Refining a minibinder against a DUF1311 domain-containing protein

The starting design is an 84-residue minibinder that lies against a helical face of its target, a DUF1311 domain-containing protein from Luteibacter anthropi. All structures and effects described here are computed, and none has been confirmed by experiment.

Target sequence: MWCKSISAVLLFTTILNSSVALAKQSSADRPAEIGLRLSYQECINASGGVNPAMRDCMSVEFAFQDERLNAVYKKLMGTLVAEEKQLLRNEERSWIRHKDAACSAGDEPGQTDEVTAYDCVVIETARRAQELEHRIGK

Starting design: QELLSSFRLFYEDEIEEAVEEDNEEKARDLAEFMAYQGDPSLLLEILEKIAKKVESDDSASEEAKELVKKFKKYYDEYYKELNQ

Modelled complex:
Amino acid sequence: MWCKSISAVLLFTTILNSSVALAKQSSADRPAEIGLRLSYQECINASGGVNPAMRDCMSVEFAFQDERLNAVYKKLMGTLVAEEKQLLRNEERSWIRHKDAACSAGDEPGQTDEVTAYDCVVIETARRAQELEHRIGK
Amino acid sequence: QELLSSFRLFYEDEIEEAVEEDNEEKARDLAEFMAYQGDPSLLLEILEKIAKKVESDDSASEEAKELVKKFKKYYDEYYKELNQ
Repeated sequence: MWCKSISAVLLFTTILNSSVALAKQSSADRPAEIGLRLSYQECINASGGVNPAMRDCMSVEFAFQDERLNAVYKKLMGTLVAEEKQLLRNEERSWIRHKDAACSAGDEPGQTDEVTAYDCVVIETARRAQELEHRIGK
Repeated sequence: QELLSSFRLFYEDEIEEAVEEDNEEKARDLAEFMAYQGDPSLLLEILEKIAKKVESDDSASEEAKELVKKFKKYYDEYYKELNQ
């Protein structure tokens, strides 16, 4: 529900910023907008849809996005007073619960389910890192 | 290949905060949260790092040092319960 609302709000704001390429810039799924590297898309494309090769691509990109998330978390925490630090920790715990629920592969996952779940985790991690980056001096 | 559950600095920060406060209730709640994630290797790495830090900190209370040791026990109890 909140994800749909956030997507709708982003679509409205990006319409003003994306009039020339409306279909492209209105997409909430654009990898570059959340900081996914071009090499991720290139790796997935080169995998030919082979599940182990796709998982390898995801592992590499996850390592980057996870390091990005850790770096911005540390930086943001360094700007906060004690009460605000505790609020951020509470937010991150809630985000972890959200990510796990949203990116679940289910009880008896097949290879496609696992790959879909992993891509979801990569995307959610990049999105969270961007959200925290926007809070630093902005 | 397994999904990474990382965000290591968040977990380190949460455990360190509970230890600094000598807050057993917070430590147990966090141990339960981490047991739900099911990544015992990450936990062991984090606890080893925190234990070394606390052992070298002359200002750390004996209660804080003990809580670091108990955290693994709390995690294992919750992990067993969740996997019945």

The binder's N-terminal loop rests on target F62 and places F7 among target L69, Y73, E92 and W95. Its first helix sets F10 beside that spot and faces target R89 and R93 with acidic side chains. Its second helix brings F33 and Q37 to the area around target I96. Each design below is made from the best design so far and compared with it.

The first mutation is Q37->S, in the second helix, where the glutamine hydrogen-bonds to target D100. It is predicted to be harmless, though no gain, and is not kept. Serine only grazes target I96 and D100, which suggests that the hydrogen bond contributes little.

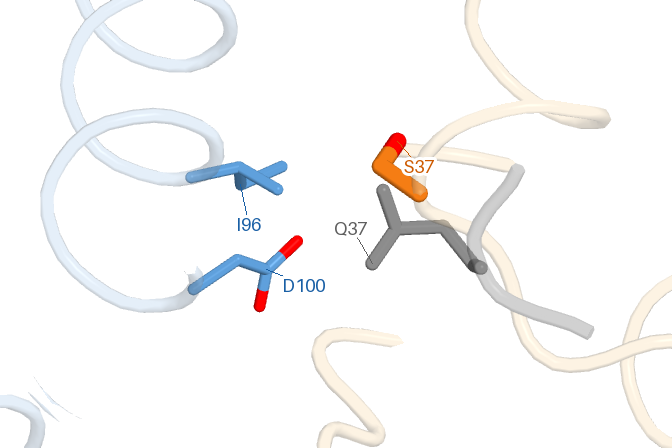
Q37->S near target I96 and D100, with the old side chain in gray, the new one in orange and target residues in blue. In every panel, a dashed line is a polar contact in that particular model; some don't hold up in repeat predictions, and the text doesn't count them.

F7->D replaces the loop's ring, which packs against target L69, Y73, E92 and W95 while its backbone hydrogen-bonds to D66. Predicted affinity is far lower. Aspartate forms a salt bridge with target K99 but sits near the like charge of D100, and the backbone bonds to D66 and N70 disappear. A small charged group probably cannot fill this largely hydrophobic site.

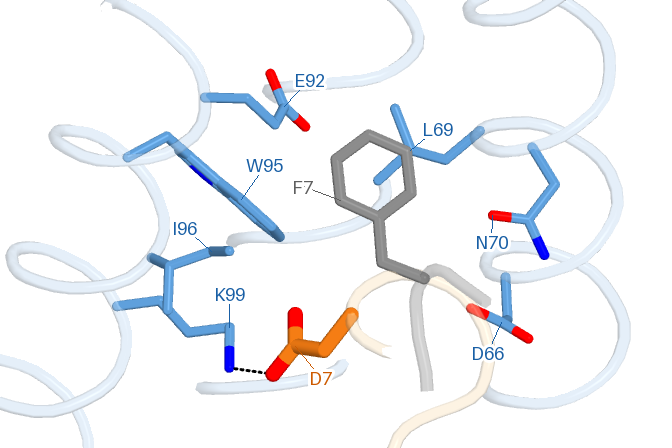
F7->D with target D66, L69, N70, E92, W95, I96 and K99.

The next design combines F7->M, F10->Y and E14->L. F7 occupies the site just described, F10 packs against target Y73, R89, E92, R93 and I96, and E14 pairs with R89 and R93. Together they are predicted to be harmful. Methionine no longer reaches target W95, tyrosine keeps the packing and adds a hydrogen bond to the R89 backbone, and leucine gives up the salt bridges. Either loss could matter, but the effects cannot be separated.

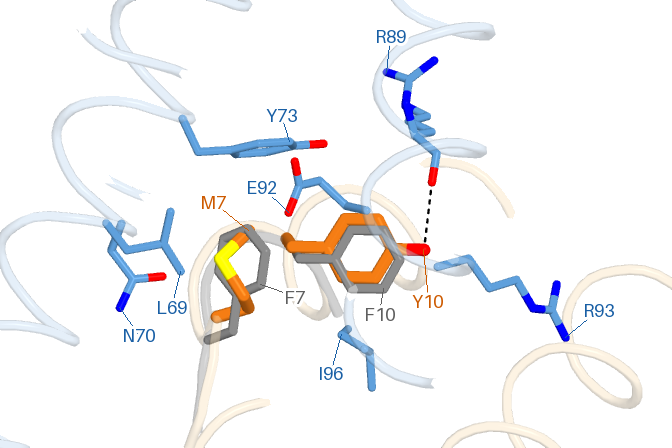
F7->M and F10->Y with target L69, N70, Y73, R89, E92, R93 and I96.

F33->Y adds a hydroxyl to the second-helix ring that lies on target R93, I96 and R97. Predicted affinity falls sharply. Tyrosine hydrogen-bonds to target D100 and still touches I96, but leaves both arginines, while the binder's loop loses contacts with F62 and D66. Accommodating the hydroxyl may shift the ring and disturb the wider fit.

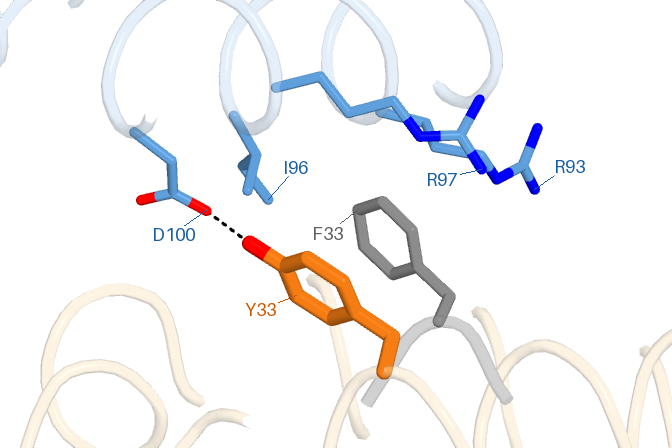
F33->Y with target R93, I96, R97 and D100.

Q37->Y returns to the glutamine bonded to target D100. Predicted affinity is higher, and this becomes the best design so far. Tyrosine packs against target I96, R97 and D100. Covering this surface with a broad ring appears to be worth more than the original hydrogen bond.

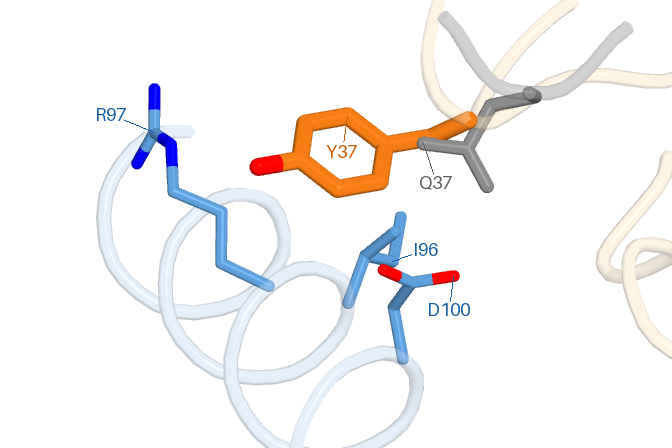
Q37->Y with target I96, R97 and D100.

In the loop, S6->P changes a serine that now only brushes target F62 and D66. The mutation is predicted to be helpful and is carried forward with Y37. Proline packs against target F62. Its nonpolar ring suits an aromatic neighbor, and its restricted backbone may also steady the loop just ahead of F7.

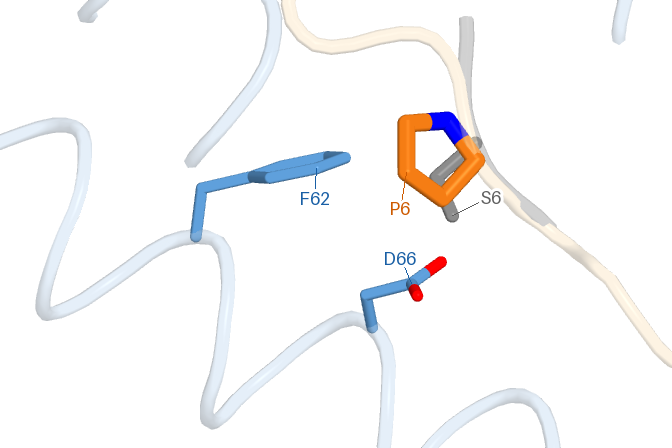
S6->P with target F62 and D66.

One position earlier, S5->A removes the hydroxyl from a residue in faint contact with target F62 and K99. Predicted affinity is about the same, so serine stays. Alanine is also only just in reach of F62, consistent with a peripheral position.

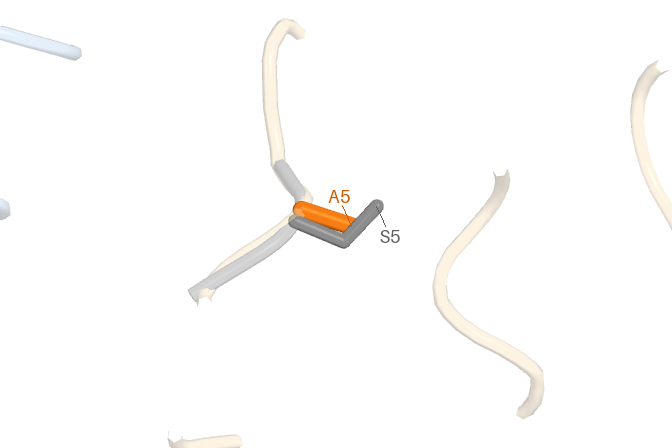
S5->A, with no target residue close enough to be drawn.

E2->K, F7->Q and R8->K come together. E2 has no stable target contact, F7 fills its site by target Y73 and W95, and R8 bonds to N70 through its backbone. This design has lower predicted affinity. K2 skims target Y118, and K8 preserves the backbone bond. Q7 hydrogen-bonds to target E92 but loses Y73 and W95, making the missing ring a plausible cause, although it is not isolated here.

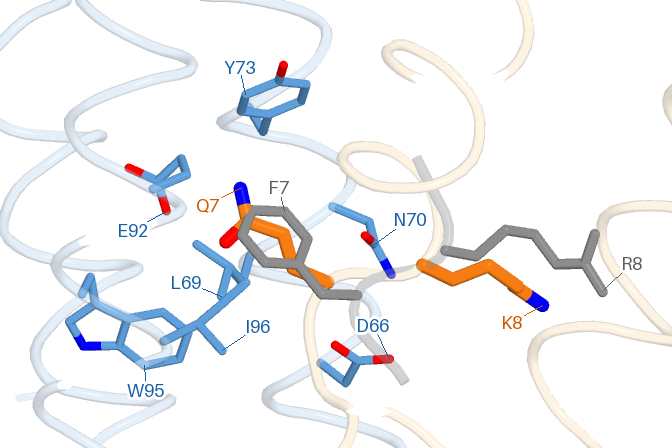
F7->Q and R8->K with target D66, L69, N70, Y73, E92, W95 and I96.

L30->E puts an acid in the second helix, where leucine makes only light contact with target R93. It is predicted to be neutral and is set aside. Glutamate forms a salt bridge with R93, while binder D29 loses its own. One partner seems simply to replace another.

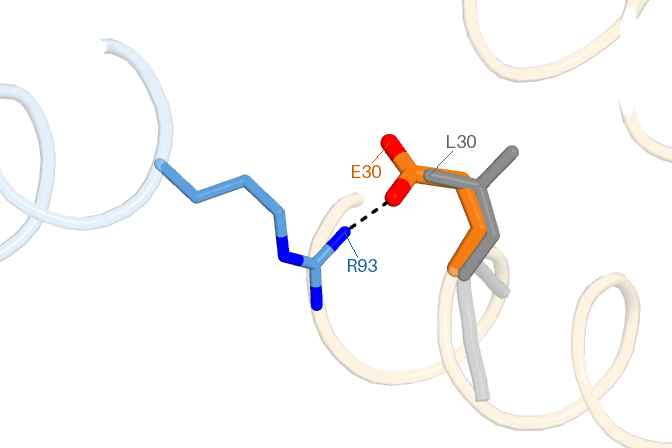
L30->E with target R93.

Y37->F takes the hydroxyl off the ring lying on target I96, R97 and D100. Predicted affinity holds steady, and tyrosine is retained. Phenylalanine packs against the same residues, which points to the ring as the source of the earlier gain.

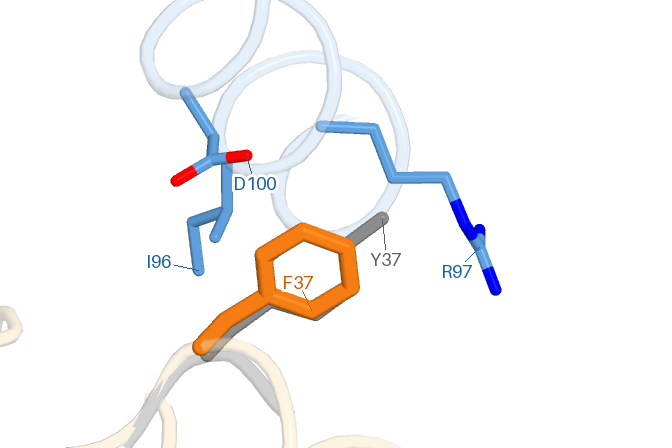
Y37->F with target I96, R97 and D100.

Another design joins E2->M, E14->Q and L30->E. E2 has no lasting contact, E14 lies on target R89 and pairs with R93, and L30 grazes R93. The set is predicted to be harmless but brings no advance and is not kept. M2 finds no partner, Q14 keeps the packing without the salt bridge, and E30 pairs with R93. The new bridge may compensate for the old, or neither may count for much.

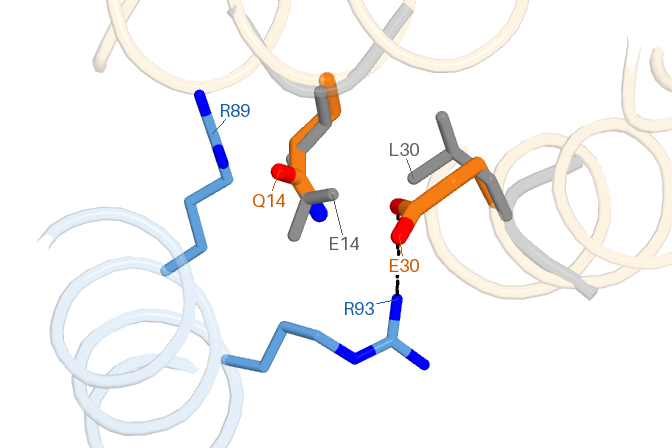
E14->Q and L30->E with target R89 and R93.

F10->A cuts away the first-helix ring that sits among target Y73, R89, E92, R93 and I96. It is predicted to be very harmful. The binder can no longer be placed reliably, so new contacts cannot be read. A methyl group presumably leaves too much of this central site empty.

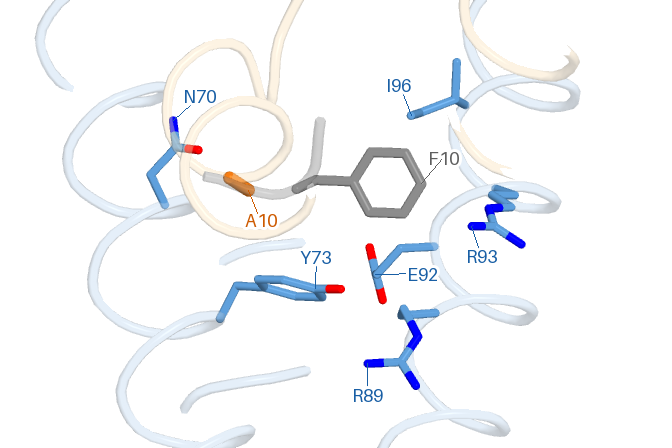
F10->A with target N70, Y73, R89, E92, R93 and I96.

F33->I swaps the ring on target R93, I96 and R97 for a branched hydrophobic side chain. Predicted affinity is much lower. Isoleucine makes no consistent target contact, and the salt bridge from binder D29 to R93 is lost. Hydrophobicity alone seems insufficient, and the reach and flat shape of phenylalanine probably matter.

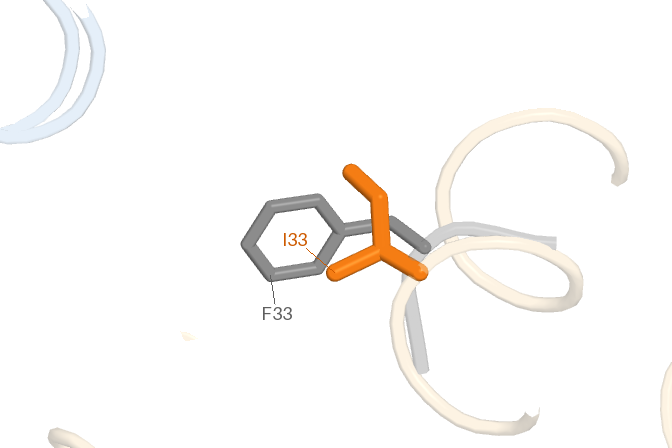
F33->I, with the old binder laid onto the new pose and no target residue close enough to be drawn.

S5->D, L30->Y and F33->D are made at once. S5 lightly touches target F62 and K99, L30 brushes R93, and F33 covers R93, I96 and R97. Predicted affinity drops steeply. No dependable binding pose emerges. Losing F33 is a likely cause given the single mutations there, though the other changes may contribute.

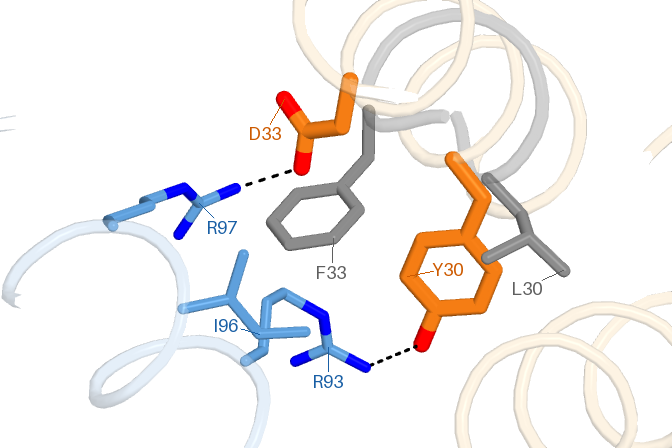
F33->D and L30->Y with target R93, I96 and R97.

E2->V alters a residue near the N-terminus that has no regular target partner. Predicted affinity is essentially unchanged, and glutamate stays. Valine finds no partner either, so this position appears to lie outside the interface.

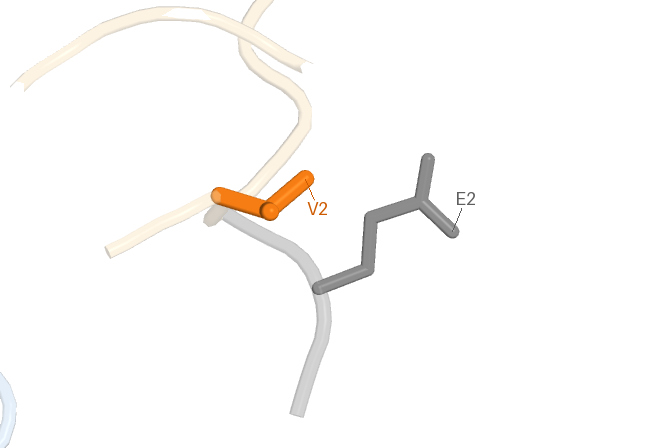
E2->V, with the old binder laid onto the new pose and no target residue close enough to be drawn.

D29->K reverses the charge of a second-helix residue paired with target R93. The mutation is predicted to be harmless, with no benefit, and is left behind. Lysine makes no steady target contact. The salt bridge looks dispensable, perhaps because water competes for exposed charges and binder E14 also pairs with R93.

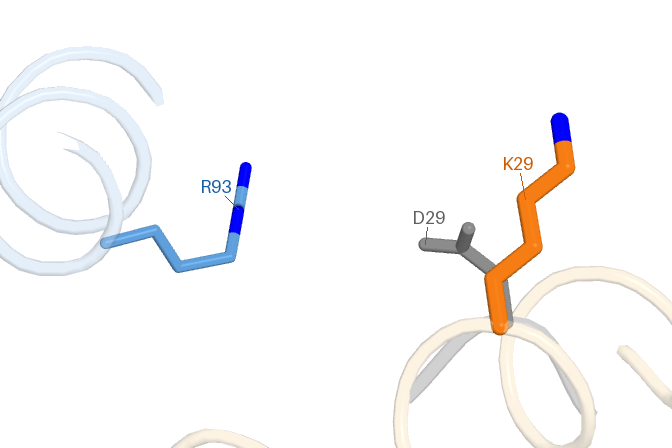
D29->K with target R93.

L3->Y, L4->K and D13->Q span the loop and first helix. L3 just reaches target V121, L4 packs against F62 and Y118, and D13 hydrogen-bonds to Y73 and pairs with R89. The combination is predicted to be harmful. Y3 gains packing on target Y118 and V121, but K4 only grazes F62, and Q13 only grazes Y73 and M77. The losses at positions 4 and 13 may outweigh that gain, though neither is tested alone.

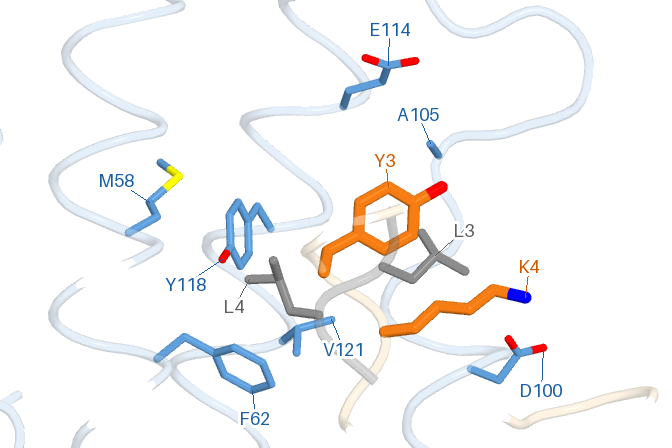
L3->Y and L4->K with target residues including M58, F62, E114, Y118 and V121.

L4->P, L9->A and D76->E also arrive together. L4 lies on target F62 and Y118, L9 touches N70 and K74 with a backbone bond to N70, and D76, in the fourth helix, has no stable target contact. Predicted affinity rises, and all three are kept. P4 retains the leucine's partners and adds target V121, A9 preserves its contacts, and E76 remains uninvolved. A better-seated, stiffer loop is a plausible explanation, but no single mutation can be credited.

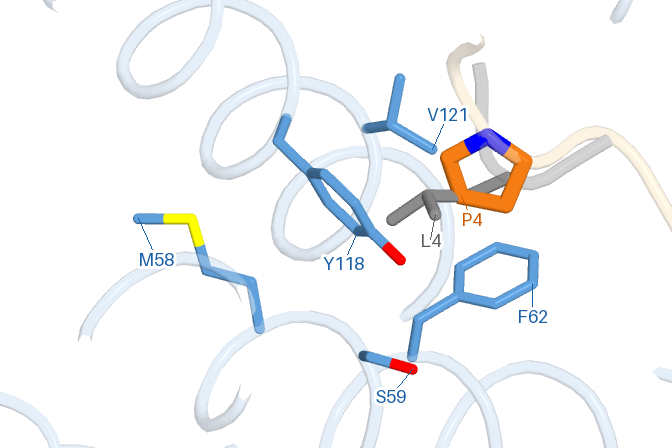
L4->P with target M58, S59, F62, Y118 and V121.

This last design is the best overall. It carries L4->P, S6->P, L9->A, Q37->Y and D76->E, its interface is modelled with confidence, and its predicted affinity is far higher than that of the start.

Final design: QELPSPFRAFYEDEIEEAVEEDNEEKARDLAEFMAYYGDPSLLLEILEKIAKKVESDDSASEEAKELVKKFKKYYEEYYKELNQ

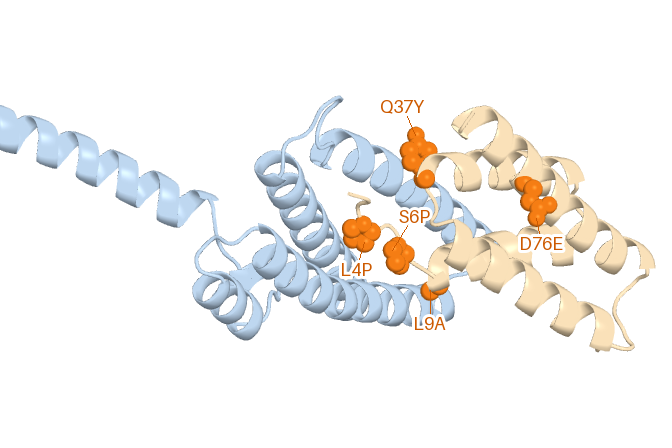
The final complex, with the target in pale blue, the binder in pale orange and side chains that differ from the start as orange spheres.

For this target, the predictions favor phenylalanine at binder positions 7, 10 and 33, covering the surface from target L69, Y73 and W95 across to I96 and R97. They favor another aromatic ring at 37, where tyrosine and phenylalanine serve equally. In the loop they favor proline at 6 against target F62, and proline at 4 fits the patch of F62, Y118 and V121, though it was only tried in combination. The best design also keeps backbone hydrogen bonds from binder residues 7 to 9 to target D66 and N70.

Acidic side chains complement target R89 and R93, but rearranging the salt bridges to R93 brings no predicted gain, and binder positions 2, 5, 29 and 30 tolerate change. The mutations to avoid are those that trade ring packing for a polar contact or a smaller side chain: a charge at 7, alanine at 10, and at 33 even isoleucine or tyrosine.